Q: The target is the putative sigma-54 modulation protein from Flavobacteriaceae.

Target sequence: MHINIQFVKIKNSDALAEFINQQLEKLQNKYEWLIRAEVFIKWESQAIGKDKICEIELSAPGPRIYAEARADNFELAVKNTVAELEQQLKKRKAVFQNH

Starting minibinder: MSEGEEKEYIMKLLARLLRYEDSGGKDEKYKLSEEEKEILRKAFEKEPDFMREFIDEERLYRLLQ

Computed backbone of the complex, before any changes:
């Protein structure tokens, strides 16, 4: 799977990028038909609490799969986004296995 | 092979085809053989309404040429 990570108007973080790659590689190993991931890491600087945002769009056969999450830190936002993506991936897998 | 396993195999072939396209036809590890392309053609012929849920028909035929 090709993984593209964008830090939207914030400093790049090699540690966070590595964490994101690890999370998405685990997901790809379970769902081997994933094609591409577009990751957007955002900070809502004027928000009070849960100001770290992760958005991920997955390309796969059929419609794209999207999730986003807010948290007090980026790693938690990423973990929550990936968990939501996996819920949708389970449904997609069930569609082509059971159609 | 069960129907579920066959369908997952079909989806993996389709994903490889789309990865090859995404590389601009440059990543040879994703290139499908003629036998693998024929499997996708037969899958579309057998269940066209199902396959249309996962790929545009015109795009599939173009990529399988």
């Amino acid at each position: 799977m090709h993984i593209n990570i964008q830090f939207v108007k914030i400093k790049n973080s090699d540690a966070l990028a590595e964490f994101i790659n690890q999370q998405l590689e685990k997901l790809q190993n379970k769902y081997e038909w994933l094609i591409r991931a577009e990751v957007f890491i955002k900070w809502e600087s004027q928000a009070i609490g849960k100001d770290k945002i992760c958005e991920i769009e997955l390309s796969a056969p059929g419609p794209r799969i999207y999730a986003e999450a807010r948290a007090d830190n980026f790693e938690l936002a990423v973990k929550n986004t990936v968990a939501e993506l996996e819920q949708q991936l389970k449904k997609r897998k069930a569609v082509f296995q059971n159609h | 092979m069960s129907e579920g396993e066959e369908k997952e195999y079909i989806m993996k072939l389709l994903a490889r085809l789309l990865r090859y396209e995404d590389s601009g036809g440059k990543d040879e590890k994703y290139k499908l053989s003629e036998e693998e392309k024929e499997i996708l053609r037969k899958a579309f012929e057998k269940e066209p309404d199902f396959m249309r849920e996962f790929i545009d028909e015109e795009r599939l035929y173009r990529l399988l040429q």

A: All structures and binding effects here are computed predictions, not measurements.

Q: The binder's Ala15 rests on target Trp33 and Pro61, its Asp22 pairs with Arg36, and its Phe54 covers Pro61, Gly62 and Phe96. Would A15P, D22E and F54G tighten or loosen the grip?

A: Loosen it greatly, the predictions say, leaving no reliable pose. Proline and glycine may destabilize their helices, and glycine offers no side chain for packing.

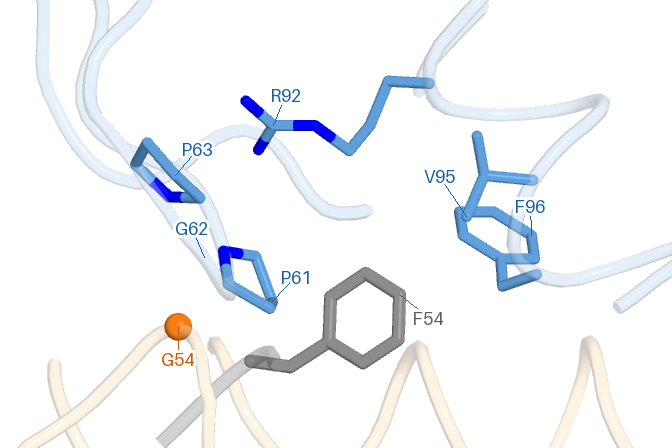
F54G overlaid on the earlier pose, with the old side chain gray, the new residue orange, and target Pro61, Gly62 and Phe96 blue. In every panel, a dashed line is a polar contact in that particular model; the text counts only contacts that most of the models share.

Q: Any binding benefit from E8K, R19M and F54S? Besides Phe54, these replace Glu8, which touches target Phe96 and Gln97, and Arg19, which hydrogen-bonds to the target backbone at Glu32 and Leu34.

A: None; they are a large predicted liability. Met19 loses those bonds, Ser54 keeps only a backbone bond to target Gly62, and Lys8 nears target Lys93, which probably repels it.

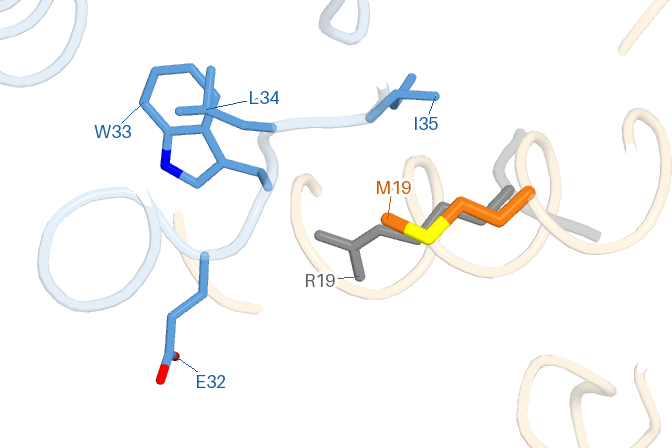
R19M beside target Glu32, Leu34 and Ile35.

Q: Glu53, in the binder's third helix, only grazes target Gly62, Pro63 and Val95. Does E53F impair binding?

A: No, it improves predicted binding, and this variant becomes the current lead. Phe53 settles against target Pro63, Arg92 and Val95, a largely nonpolar patch that probably suits a ring better than a carboxylate.

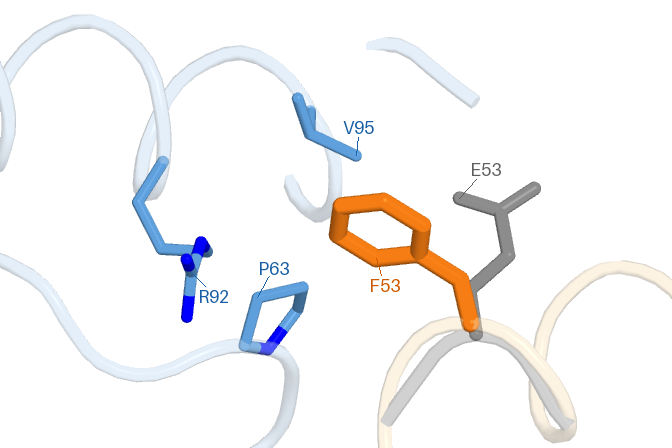
E53F beside target Pro63, Arg92 and Val95.

Q: Binder Glu47 brushes target His99, while its Phe50 lies against Phe96 and His99. Would R19F, E47R, F50Y and F54V strengthen or weaken the hold?

A: Weaken it sharply in the prediction, with no dependable pose. Losing Arg19's hydrogen bonds may contribute, but the edits cannot be separated.

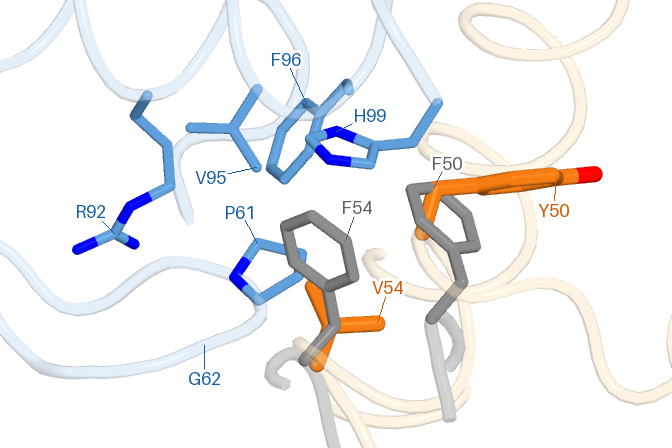
F54V and F50Y near target Pro61, Phe96 and His99.

Q: In the binder's first helix, Lys7, Glu8 and Met11 all touch target Phe96, with Met11 also reaching Pro61. Any gain from K7N, E8R and M11V?

A: Yes, a predicted gain, making this the current lead. Asn7 hydrogen-bonds to the target backbone at Phe96 and His99, Arg8 stays on Phe96, and Val11 adds target Trp33. The shorter side chains at 7 and 11 may fit more snugly.

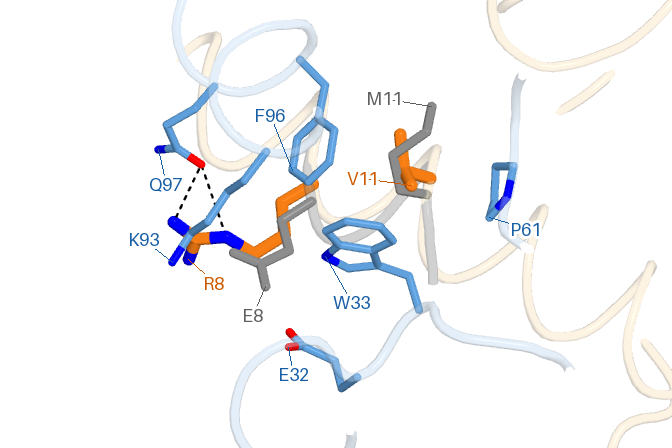
M11V and E8R near target Trp33, Pro61 and Phe96.

Q: Binder Gly4 hardly reaches target Phe96 and Gln97. Does G4V harm binding?

A: Yes, predicted binding is impaired. Val4 meets target Gln97, but binder Ala15 leaves target Pro61, perhaps because the added bulk shifts the helix.

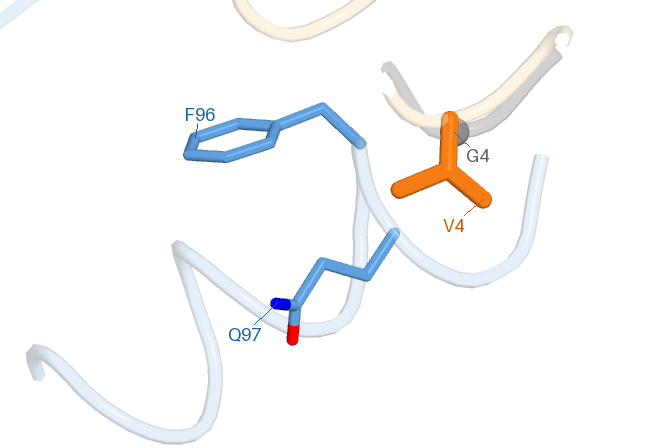
G4V beside target Phe96 and Gln97.

Q: Would R19L, F53M and F54A tighten or loosen the grip? They replace the backbone-bonding arginine and the rings covering target Pro61, Pro63 and Val95.

A: Loosen it, as modelled. Leu19 keeps only target Ile35, Met53 lies on target Val95 and His99, and Ala54 retains just its backbone bond. Lost hydrogen bonds and packing could both matter.

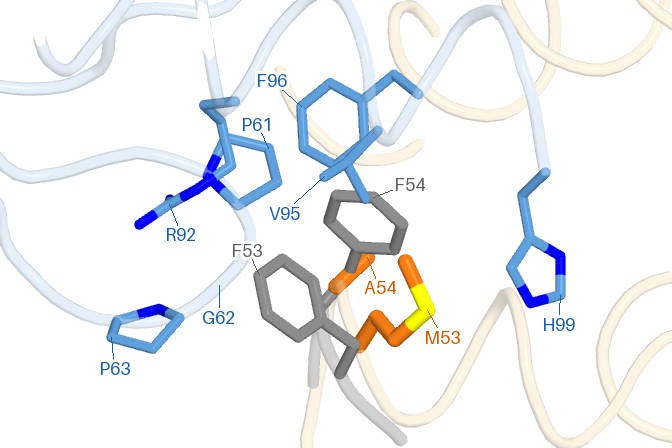
F53M and F54A near target Pro61, Pro63 and Val95.

Q: Any benefit from N7H, L18S and F53I? Besides Asn7 and Phe53, they replace Leu18, which sits on target Ile35 and Pro61.

A: None; expected binding falls steeply. His7 loses the bond to target His99, Ser18 leaves target Pro61, and Ile53 misses target Pro63 and Arg92. Thinner nonpolar coverage is a plausible cause.

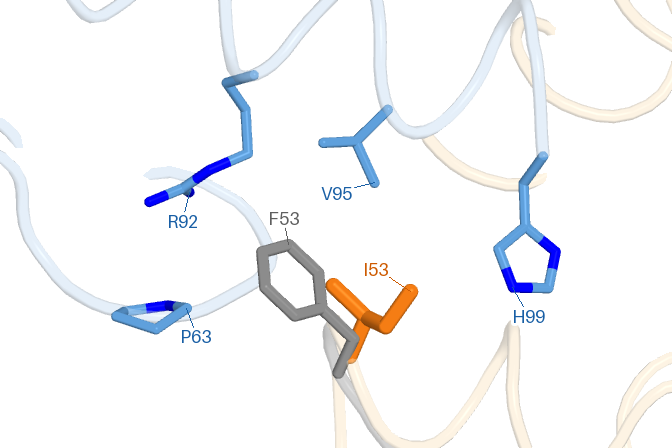
F53I near target Pro63, Arg92, Val95 and His99.

Q: Do E6R, K12L, G25M and F54M impair binding? Binder Glu6 and Gly25 lack steady contacts, Lys12 forms a salt bridge with target Glu32, and Phe54 touches target Pro61, Val95 and Phe96.

A: No, predicted binding improves, and all four enter the current lead. Leu12 lies against target Glu32 and Trp33, while Met54 keeps target Pro61, Phe96 and the Gly62 backbone bond. Arg6 and Met25 make no lasting contact. Covering Trp33 may help, though no edit is isolated.

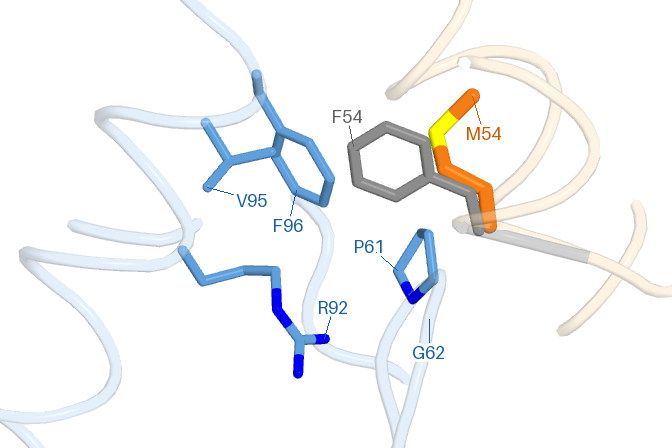
F54M beside target Pro61, Gly62 and Phe96.

Q: Binder Phe53 now spans target Pro63, Arg92, Val95 and Phe96. Would F53D firm up or relax the hold?

A: Relax it, by prediction. Asp53 only skims the surface and seems too short and polar to replace the ring.

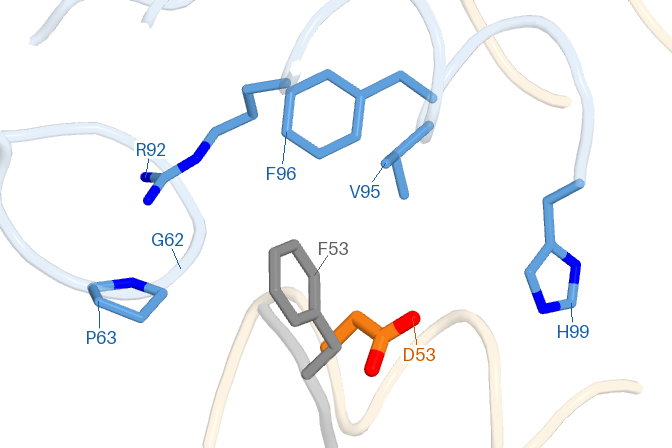
F53D near target Pro63, Arg92 and Val95.

Q: Any advantage in R8E, V11I, F53E and M54F? Alongside Phe53's contacts, Arg8 now pairs with target Glu32, Val11 touches target Trp33 and Phe96, and Met54 covers target Pro61 and Phe96.

A: No predicted benefit, no harm. The salt bridge goes and Glu53 makes little contact, but Ile11 adds target Pro61, and Phe54 reaches target Arg92 and Val95. Those gains may offset the losses.

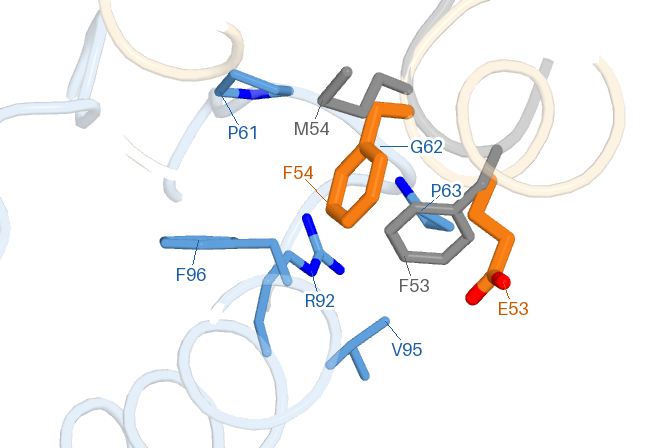
M54F and F53E near target Pro61, Arg92 and Val95.

Q: Does V11M alone impair binding, with Val11 sitting on target Trp33 and Phe96?

A: Yes, modelled binding weakens. Met11 trades target Trp33 for Pro61, and binder Phe53 loses target Arg92. This suggests a compact, branched side chain fits better here.

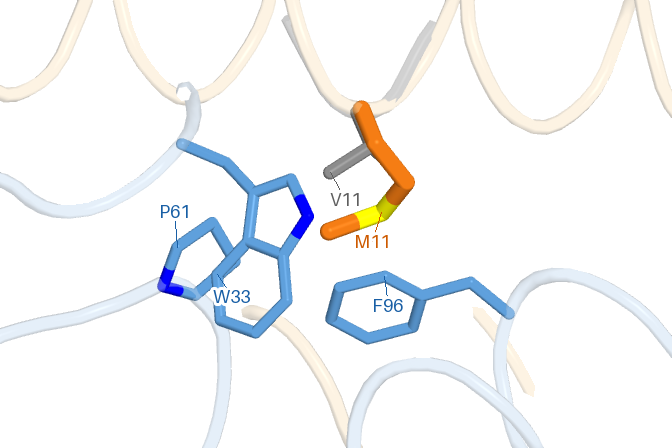
V11M beside target Trp33, Pro61 and Phe96.

Q: Would A15I, D22E, E47H and F50L tighten or loosen the grip? Ala15 meets target Trp33, Asp22 meets target Ile35 and Arg36, and Glu47 and Phe50 lie by target His99.

A: Loosen it greatly, in the prediction. Glu22 keeps the salt bridge and Leu50 keeps its partners. Ile15 touches target Trp33 and Pro61, but binder Val11 and Leu12 lose Trp33, so isoleucine may crowd out its neighbours.

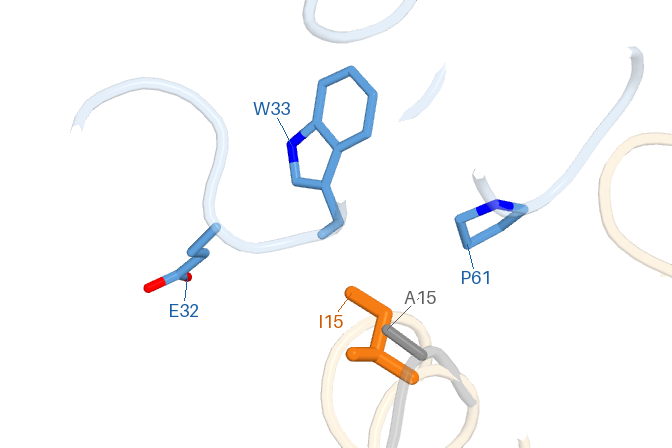
A15I beside target Glu32, Trp33 and Pro61.

Q: Any benefit from V11W, R19I and F50Q, whose present residues touch target Trp33, Ile35 and Phe96, respectively?

A: None; they are a severe predicted liability, and no trustworthy pose emerges. Tryptophan may be too large, and isoleucine cannot supply arginine's side-chain hydrogen bonds.

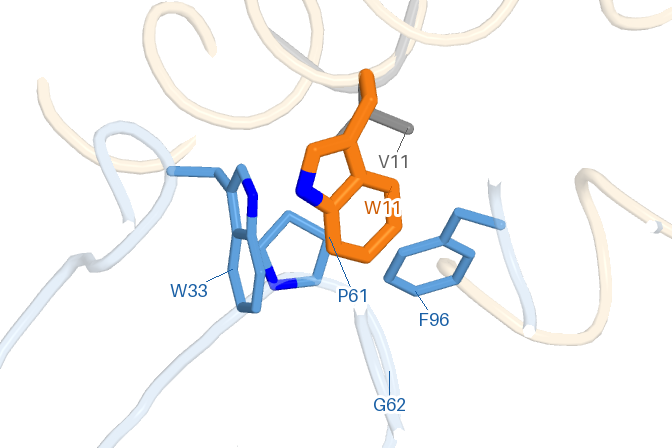
V11W near target Trp33, Pro61 and Phe96.

Q: Do D22R, E47T and F53M hurt binding? Asp22 pairs with target Arg36, Glu47 skims target His99, and Phe53 covers the patch around target Pro63.

A: Yes, predicted binding suffers badly. Arg22 faces target Arg36, probably turning attraction into repulsion. Met53 again misses target Pro63 and Arg92, and Thr47 has no steady partner.

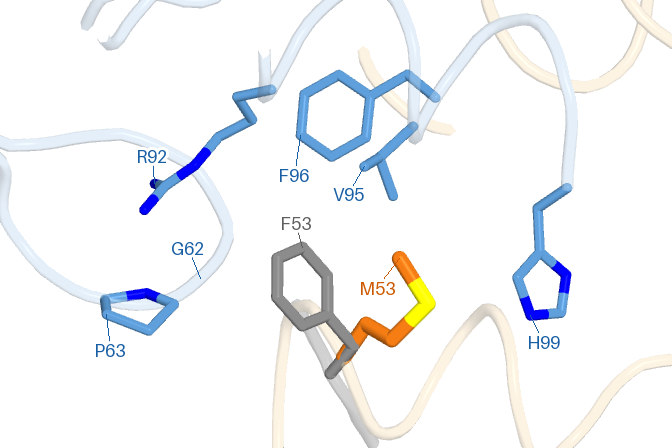
F53M near target Pro63, Arg92, Val95 and His99.

Q: Would D22E, F50P and F53W strengthen or weaken the hold? They replace the partner of target Arg36 and two rings on target Phe96.

A: Weaken it greatly, as computed. Glu22 keeps the salt bridge, but Pro50 loses contact, Trp53 merely grazes Phe96, and binder Asn7 loses its bonds to the target backbone. Proline may distort the third helix and shift the pose.

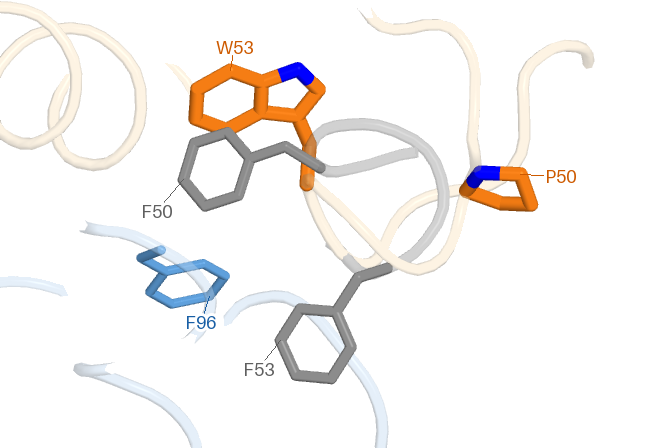
F53W and F50P near target Phe96, with the old binder overlaid on the new pose.

Q: Which design comes out best overall?

A: The one carrying E6R, K7N, E8R, M11V, K12L, G25M, E53F and F54M, which is predicted to bind far better than the start.

Final sequence: MSEGERNRYIVLLLARLLRYEDSGMKDEKYKLSEEEKEILRKAFEKEPDFMRFMIDEERLYRLLQ

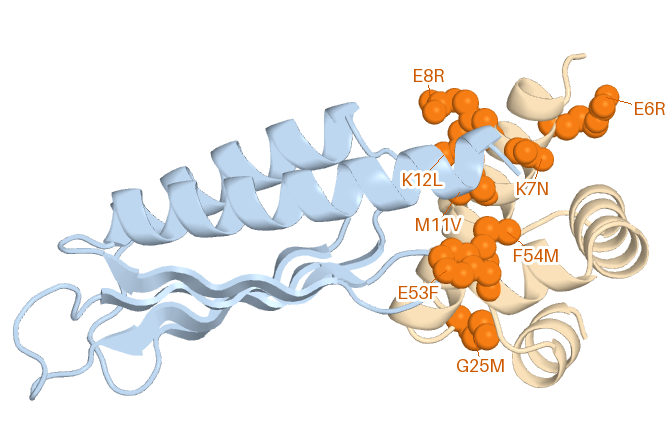
The final complex, with the target pale blue, the binder pale orange and changed side chains as orange spheres.

Q: What does this target want from a binder?

A: The predictions favor nonpolar coverage edged by polar anchors. On the binder's first helix, that means branched Val11, Leu12 and small Ala15 around target Trp33, with Leu18 on target Ile35 and Pro61. On the third, it means Phe50, Phe53 and methionine or phenylalanine at 54 around target Phe96. The anchors are Asn7 and Arg19, bonding to the target backbone, and Asp22, pairing with target Arg36.

Single edits support the choices at 11 and 53; the other preferences are inferred from combined edits and contacts. The predictions disfavor valine at 4, methionine at 11 and an acid at 53 without compensating packing. Less directly, they argue against helical prolines, bulk at 15, losing Arg19, positive charge at 22 and small residues at 54.